Designing a nanobody against 5-carboxymethyl-2-hydroxymuconate isomerase

A glutamate projects from a helix beside a small patch of leucine and valine on the target, 5-carboxymethyl-2-hydroxymuconate isomerase from Gammaproteobacteria. The binder modelled against this site is a 113-residue nanobody. Nothing here has been measured: all structures and outcomes are computed predictions.

The target sequence is MPHVYLEYTAGVGSDVNFKEASQRLHNTLVEVSGLRLDLVKTRLIRYDSYFVGDCVEPQEFIHLNVSTVSGKAGDDEKRHTISSLLLEVLADIFEPVLRQQKVDISVQITEVPASGYVRIRSTFLEP

The starting nanobody is EVQLVESGGGVVQPGGSLRLSCVASRIIDGDSSKAWYRQTPGNQRDWLATILSDGGTDYADSVKGRFTVSRDNAKNTVYLQMNSLRPEDTALYYCRDSTKGYWGQGTLVTVSS

Predicted complex (target, then binder):
């Protein structure tokens, strides 16, 4: 862990280099948190069907969820620092879209109990 | 085409204080989050402190209580006030724009008797 979920609506422009975007988000996440870079896993989730507010006008949104083991991203102050920096980087990544559309961008850090998270890596299983 | 310029480094005795400055050029958003790092020979750069666009601050445990980051947006400048300096604080100190990832050239701080 961490597991990163970059969610966006299909109406958001598609010109973003998501590999480069993920590299920037991963680097930002680990630099201030001390989380291991090799454990950061991002998935990109595009929604073709979505509704916002009163559901009358189409509106676009981008949401980043970072799931971490409780305490690994630090205290409340550290989590605010991490989420704020990720939001700044994300807004920069999507800057051309923000100039052209009304888009809501949000960042969330979700903590999970250590007792509920287990992992192995394939090299651990090799002789 | 330097985007960030650090200054204020020098030689100081243990227990002394220094104030570092980082001036951002006009091509860097003066309101964007900034951070201070330091590097000793043979090691990676270590994060020290961040000042967020909203004014919030955060510190590495190794400097919390001794170092204070602040900013003057009218001057596009970020400061690192370093108090109670120790020989292990001897390093090259860097400013970074957290949004774009630009680095300054560094300013040397030497703490020795």

Residues are numbered sequentially along each chain, not by an antibody scheme, and that glutamate is target Glu88. Each trial makes one or more swaps in the binder and is judged against the reference, the best design so far. The starting nanobody is the first reference.

Binder Ser33 in CDR1 hydrogen-bonds to target Glu88 through both backbone and side chain, and Ser53 in CDR2 bonds to it too. What does p.Ser33Asp+p.Ser53Gly do? The pair is predicted to be strongly deleterious, and the reference stands. No reliable complex emerges. An acid facing Glu88 and the loss of two hydroxyls are plausible causes, but this trial cannot separate the swaps.

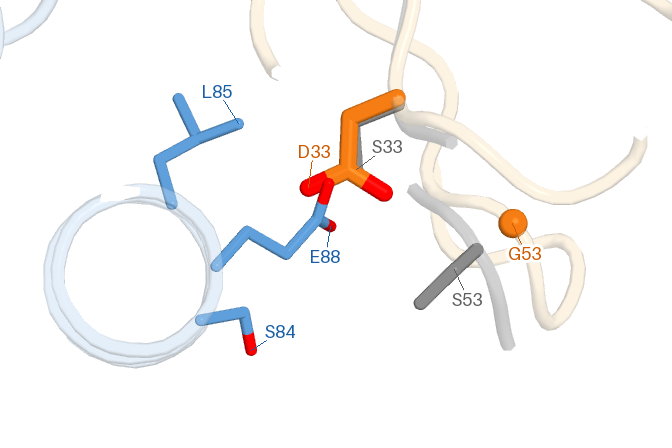
The p.Ser33Asp+p.Ser53Gly variant is overlaid on the reference pose, with old side chains gray, new ones orange, and target Ser84, Leu85 and Glu88 blue. In every panel, a dashed line is a polar contact in that particular model; some don't hold up in repeat predictions, and the text doesn't count them.

What about p.Ser32Ala, at a CDR1 serine that only grazes target Glu88? This swap is predicted to be neutral and is not kept. Alanine makes the same marginal contact, which suggests that the hydroxyl contributes little here.

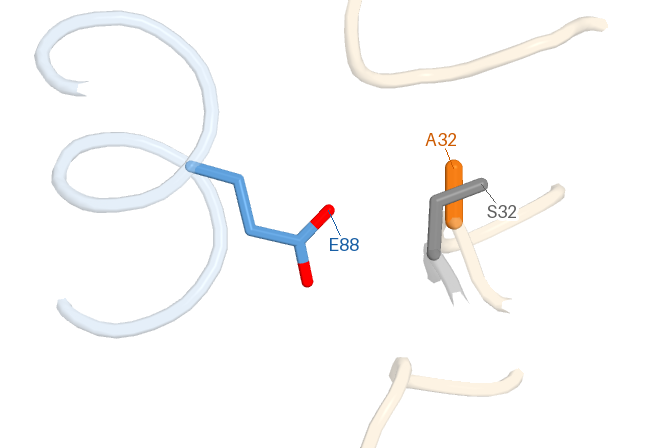
The p.Ser32Ala swap appears beside target Glu88.

In CDR3, Thr99 makes a backbone hydrogen bond to target Arg24, bonds to Glu88 and rests against Asp92. How does p.Thr99Val fare? It is superior by the score and becomes the reference. Valine keeps the Arg24 bond and lies against Glu88 and Asp92. A methyl may fit this spot better than a hydroxyl, enough to outweigh the lost hydrogen bonds, which also include those from binder Ser53 to target Glu88 and from binder Asp54 to target His80.

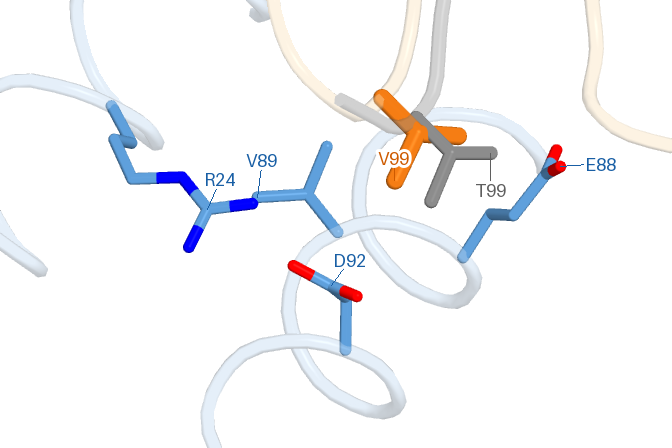
Target Arg24, Glu88, Val89 and Asp92 surround p.Thr99Val.

What follows when p.Ser33Asn puts an amide in place of the serine bonded to target Glu88? The variant is far inferior by the score, so serine stays. The nanobody can no longer be placed with confidence. Asparagine can donate hydrogen bonds, but it is probably too large to reproduce serine's close approach.

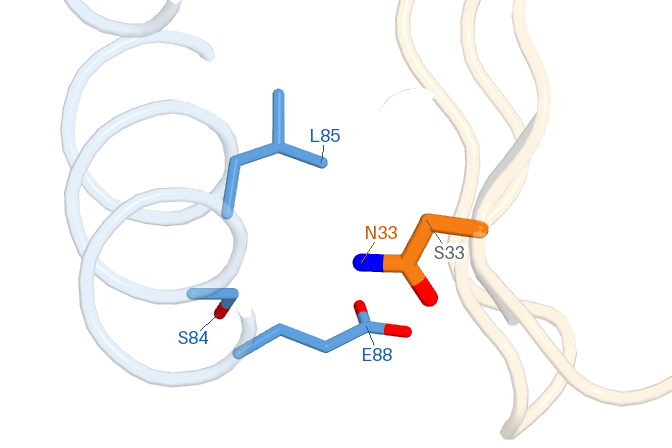
The p.Ser33Asn variant is overlaid on the reference pose near target Ser84, Leu85 and Glu88.

Binder Ser53 now only brushes target Glu88, while Ser98 in CDR3 skims target Thr28, Glu31, Leu85 and Val89. What comes of p.Ser53Arg+p.Ser98Thr? The predicted effect is neutral, and neither swap is adopted. Arg53 forms a salt bridge with Glu88, Thr98 remains peripheral, and binder Arg96 gains packing against Glu31. The contacts do not explain why no benefit follows.

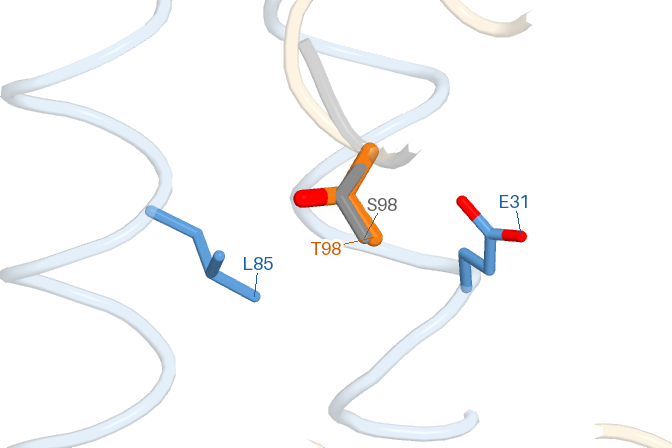
The p.Ser98Thr swap is shown with target Glu31 and Leu85.

Leu52 in CDR2 sits against target Thr81, Ser84 and Leu85. How does p.Leu52Met compare? It is predicted to be deleterious, and leucine is retained. Methionine packs only against Thr81, which binder Thr50 stops packing against. Branched leucine seems to cover this helix face better than a flexible, unbranched chain.

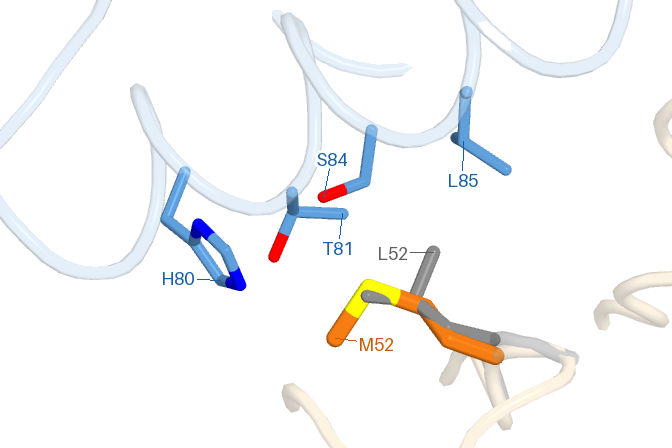
Target His80, Thr81, Ser84 and Leu85 are drawn around p.Leu52Met.

What does p.Ser33Asp do alone, replacing the serine that bonds to target Glu88? The prediction is strongly deleterious, leaving the reference unchanged. There is no trustworthy pose, so this swap needs no help from a glycine at binder position 53 to do harm. Charge repulsion may contribute, but the similar result with uncharged asparagine points to size and bonding geometry as well.

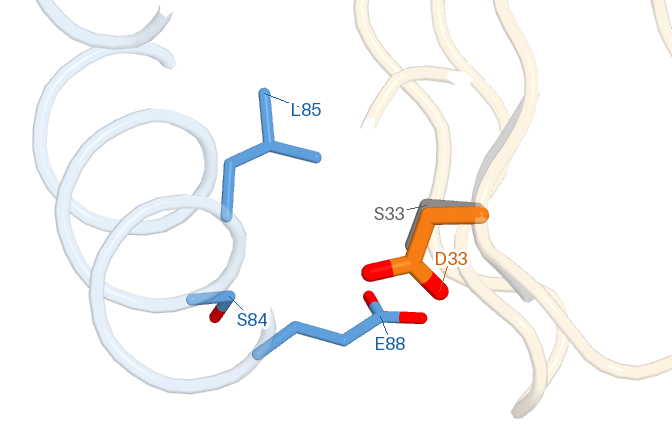
The p.Ser33Asp variant is laid onto the reference pose beside target Ser84, Leu85 and Glu88.

Thr50 in CDR2 lies against target Thr81 and Leu85, and binder Ser33 holds Glu88. What is the effect of p.Ser33Val+p.Thr50Lys? By the score the pair is far inferior, and it is dropped. No dependable interface remains to inspect. Valine lacks serine's hydroxyl and lysine is much longer than threonine, so either or both could be responsible.

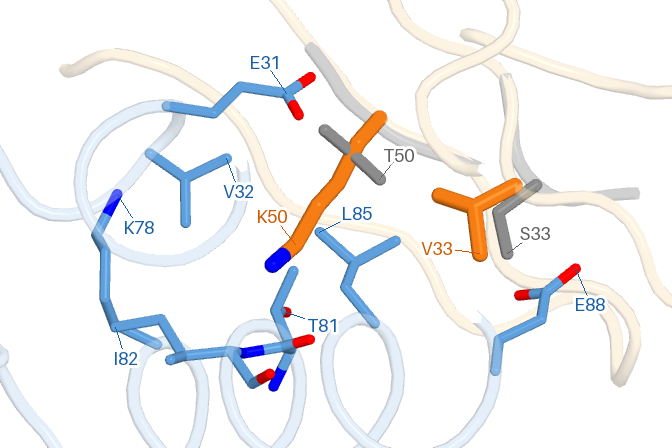
The p.Ser33Val+p.Thr50Lys variant is overlaid on the reference pose near target Glu31, Val32, Thr81, Leu85 and Glu88.

Asp58 in CDR2 packs against target Lys78 and Thr81, with a salt bridge to the first and a hydrogen bond to the second, and lies near target Glu77. Where does p.Asp58Asn lead? It is predicted to be beneficial and joins Val99 in the reference. Asparagine keeps the packing but gives up both polar links. Relief from repulsion by Glu77 apparently outweighs that loss, a reminder to judge a salt bridge together with its neighbours.

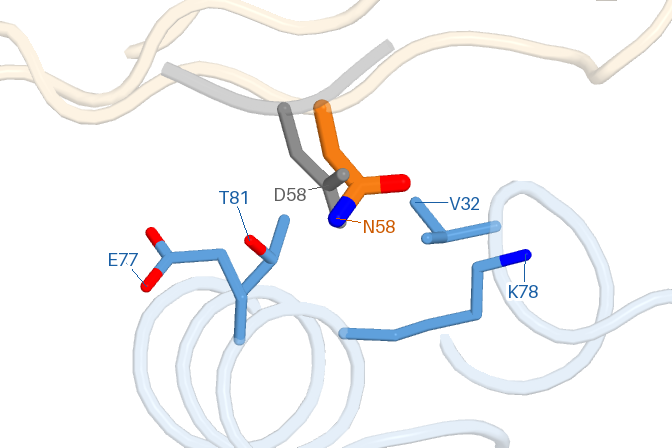
The p.Asp58Asn swap appears among target Val32, Glu77, Lys78 and Thr81.

Binder Ser32 and Ser53 each make only glancing contact with target Glu88. What happens with p.Ser32Arg+p.Ser53Arg? The variant is superior by the score, and both arginines are carried forward. Arg53 lies against Glu88 and forms a salt bridge, Arg32 stays marginal, and binder Val99 gains packing with target Val89. The bridge is a tempting explanation, but it also forms in the earlier neutral pair, so neither swap can take sole credit.

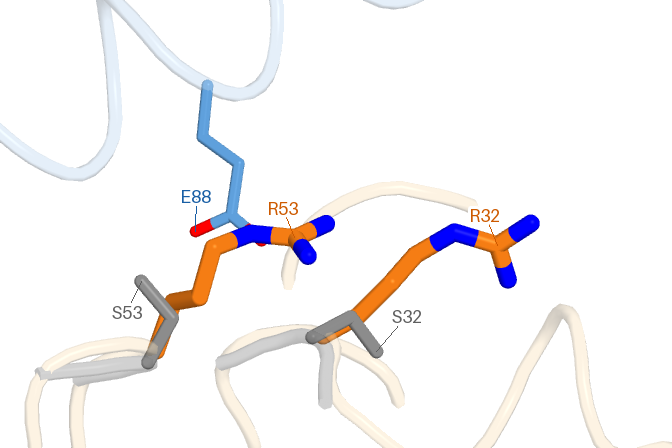
Both swaps of p.Ser32Arg+p.Ser53Arg are shown with target Glu88.

How does p.Thr50Lys fare by itself, at the threonine resting on target Thr81 and Leu85? It is predicted to be strongly deleterious and is discarded. Lysine contacts target Glu31, Val32 and Leu85 and forms a salt bridge with Glu31, while binder framework residue Trp47 loses its packing against Glu31 and Val32. The long chain probably takes space that the tryptophan uses better.

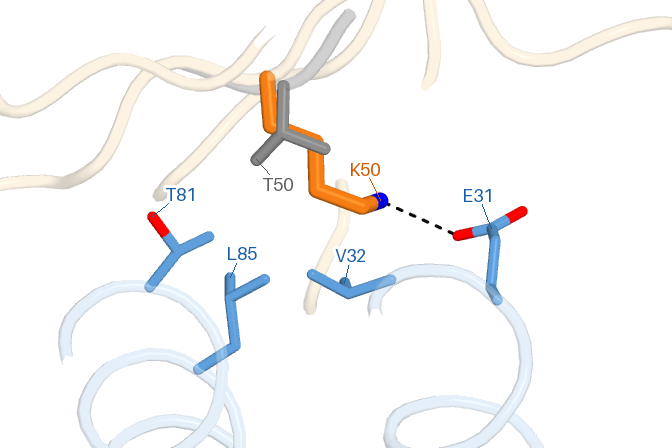
Target Glu31, Val32, Thr81 and Leu85 frame p.Thr50Lys.

Binder Asn58 rests against target Lys78 and Thr81. What does p.Asn58Leu bring? The result is inferior by the score, and asparagine remains. Leucine keeps both contacts and reaches target Val32, but binder Thr50 loses its packing with Thr81. A bulkier, nonpolar group may disturb the neighbouring fit and suit this charged edge poorly.

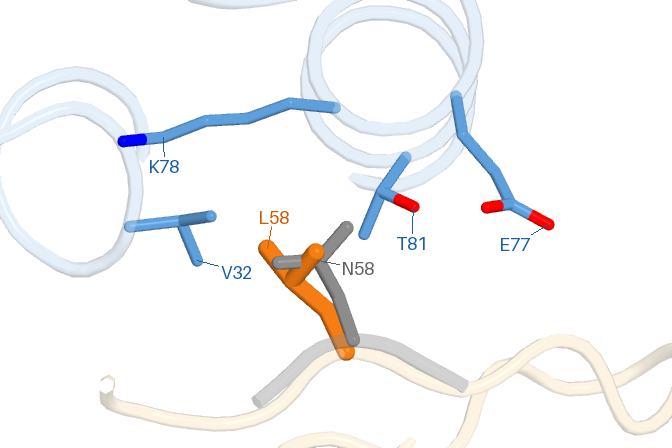
The p.Asn58Leu swap is drawn with target Val32, Glu77, Lys78 and Thr81.

What if p.Thr50His places a ring where threonine meets target Thr81 and Leu85? This is predicted to be deleterious, so the reference holds. Histidine retains those contacts and adds target Val32, which binder Trp47 loses. As with lysine, the gain seems to come at the tryptophan's expense.

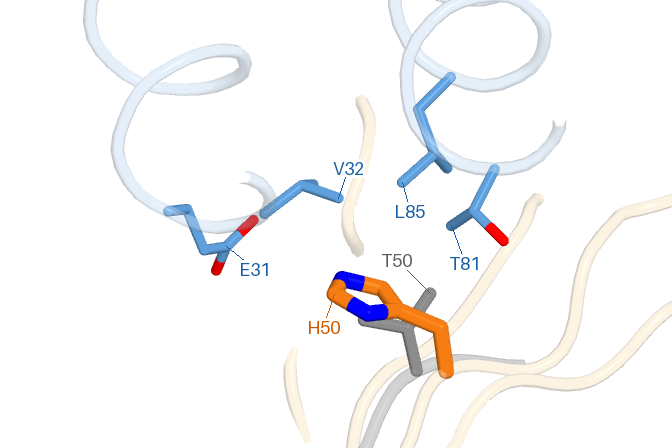
The p.Thr50His swap sits among target Glu31, Val32, Thr81 and Leu85.

Lys100 in CDR3 lies along target Asp92 and forms a salt bridge with it, close to the like charge of target Arg24. How does p.Lys100His turn out? It is inferior by the score and is not kept. Histidine makes only a hydrogen bond to Asp92, although binder Arg32 picks up a salt bridge there. Lysine's reach and charge appear to be worth the proximity to Arg24.

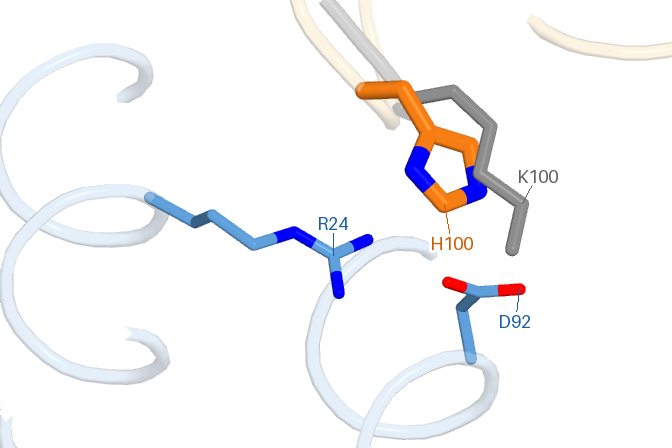
Target Arg24 and Asp92 are shown beside p.Lys100His.

What results from p.Thr50Tyr, again at the threonine touching target Thr81 and Leu85? The swap is predicted to be deleterious, and threonine stays. Tyrosine adds target Val32, and hydrogen bonds appear from binder Asp54 to target His80 and from binder Asn58 to Thr81. However, framework Tyr37 and Trp47 lose packing against target Glu31, and Trp47 also loses Val32. Crowding of the framework would fit all three larger residues tried here.

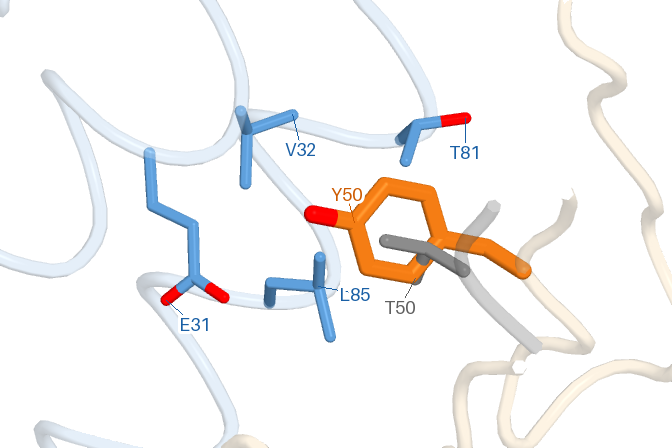
The p.Thr50Tyr swap appears with target Glu31, Val32, Thr81 and Leu85.

Arg96 in CDR3 forms a salt bridge with target Glu31. What does p.Arg96His do? It is predicted to be neutral, and the reference keeps arginine. Histidine hydrogen-bonds to the same glutamate, suggesting that a polar partner suffices here without a full charge.

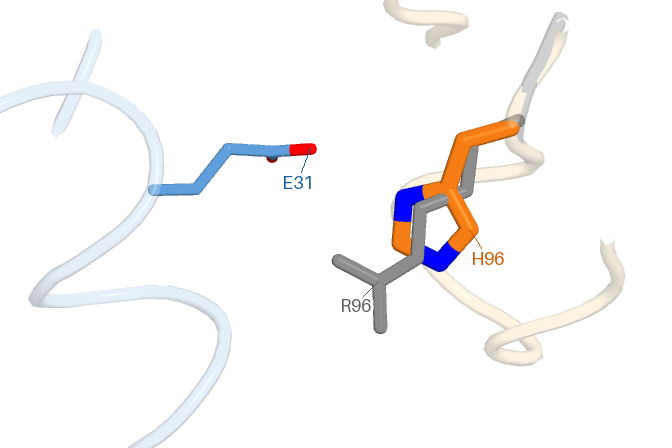
Target Glu31 is drawn next to p.Arg96His.

Binder Arg53 packs and pairs with target Glu88, while binder Asn58 meets target Lys78 and Thr81. How does p.Arg53Asn+p.Asn58Trp compare? It is far inferior by the score, and both swaps are set aside. Asn53 touches Glu88 without a salt bridge, Trp58 adds target Val32, and binder Trp47 loses packing with target Glu31. Lost charge and added bulk could each contribute.

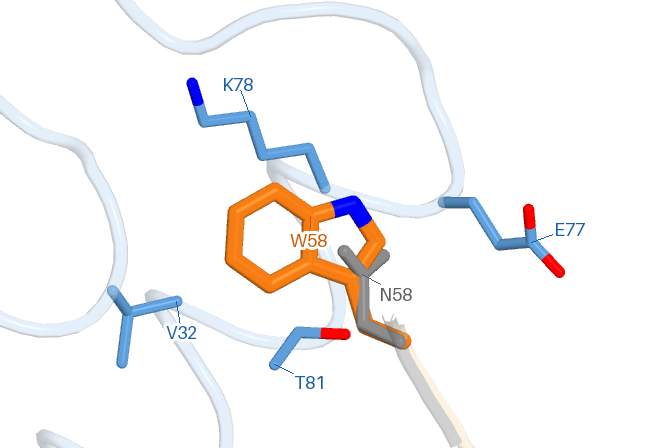
The p.Asn58Trp swap of this pair is shown with target Val32, Glu77, Lys78 and Thr81.

And p.Asn58Trp alone, at the asparagine lying against target Lys78 and Thr81? It is predicted to be deleterious, though less so than the pair, and is not adopted. Tryptophan spreads onto target Val32 and Glu77 as well, but binder Thr50 loses packing with Thr81, and binder Val99 with target Val89. As with leucine, bulk here seems to unsettle other contacts. The milder setback also suggests that Arg53 serves better than asparagine, at least alongside Trp58.

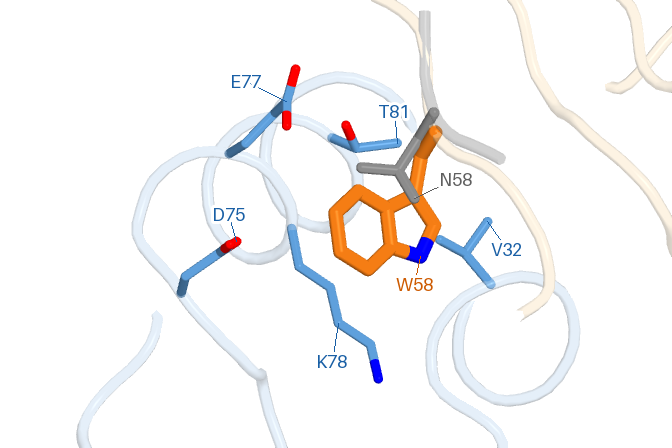
Target Val32, Asp75, Glu77, Lys78 and Thr81 surround p.Asn58Trp.

Ala35 in CDR1 scarcely reaches target Glu31, and binder Ser98 lightly touches target Thr28, Glu31, Leu85 and Val89. What comes of p.Ala35Ser+p.Ser98Tyr? The pair is inferior by the score, and the reference is unchanged. Tyr98 settles against target Thr28, Val32 and Leu85, while Ser35 grazes Leu85. Binder Trp47 trades Glu31 for target Lys78, and binder Arg53 loses its packing and salt bridge with target Glu88. The large ring may shift the interface, though neither swap is tested alone.

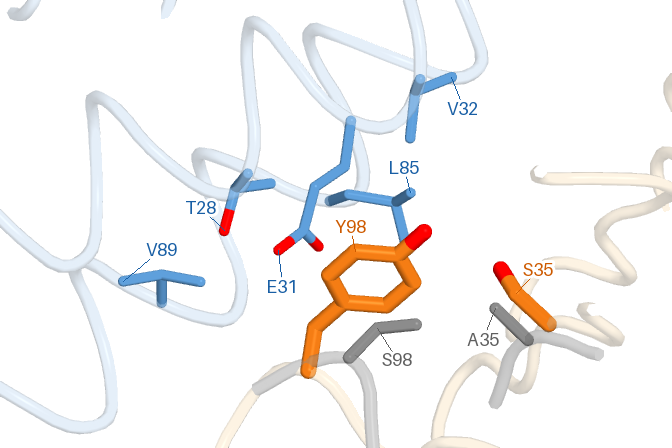
The p.Ala35Ser+p.Ser98Tyr swaps appear with target Thr28, Glu31, Val32, Leu85 and Val89.

The best design overall carries p.Ser32Arg+p.Ser53Arg+p.Asp58Asn+p.Thr99Val. It is far superior to the start by the score, and its interface is predicted with confidence.

Its sequence is EVQLVESGGGVVQPGGSLRLSCVASRIIDGDRSKAWYRQTPGNQRDWLATILRDGGTNYADSVKGRFTVSRDNAKNTVYLQMNSLRPEDTALYYCRDSVKGYWGQGTLVTVSS

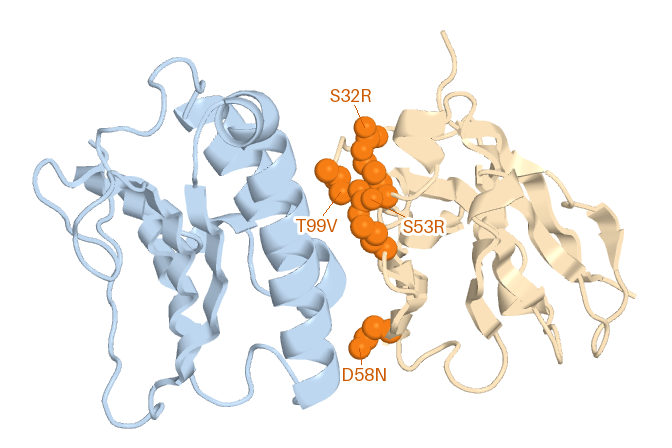
The whole final complex shows the target in pale blue, the binder in pale orange, and side chains that differ from the start as orange spheres.

The predictions favor a binder built around target Glu88. Binder Ser33 bonds to it through backbone and hydroxyl, and every variant replacing that serine loses a reliable pose. Binder Arg53 adds a salt bridge, although its benefit is seen only together with Arg32. In CDR3, Val99 supplies compact nonpolar packing and a backbone bond to target Arg24, and Lys100 offers a long, positive side chain to target Asp92. Target Glu31 accepts either arginine or histidine at binder position 96.

Over target Thr81 and Leu85, the predictions favor a small threonine at binder position 50 and a branched leucine at 52, leaving framework Tyr37 against target Glu31 and Trp47 against Glu31 and Val32. Binder position 58 does best with a modest, uncharged polar side chain. What they disfavor is an acid facing target Glu77, any tested replacement of binder Ser33, and extra bulk at binder positions 50 or 58, where new contacts repeatedly come at the cost of existing ones.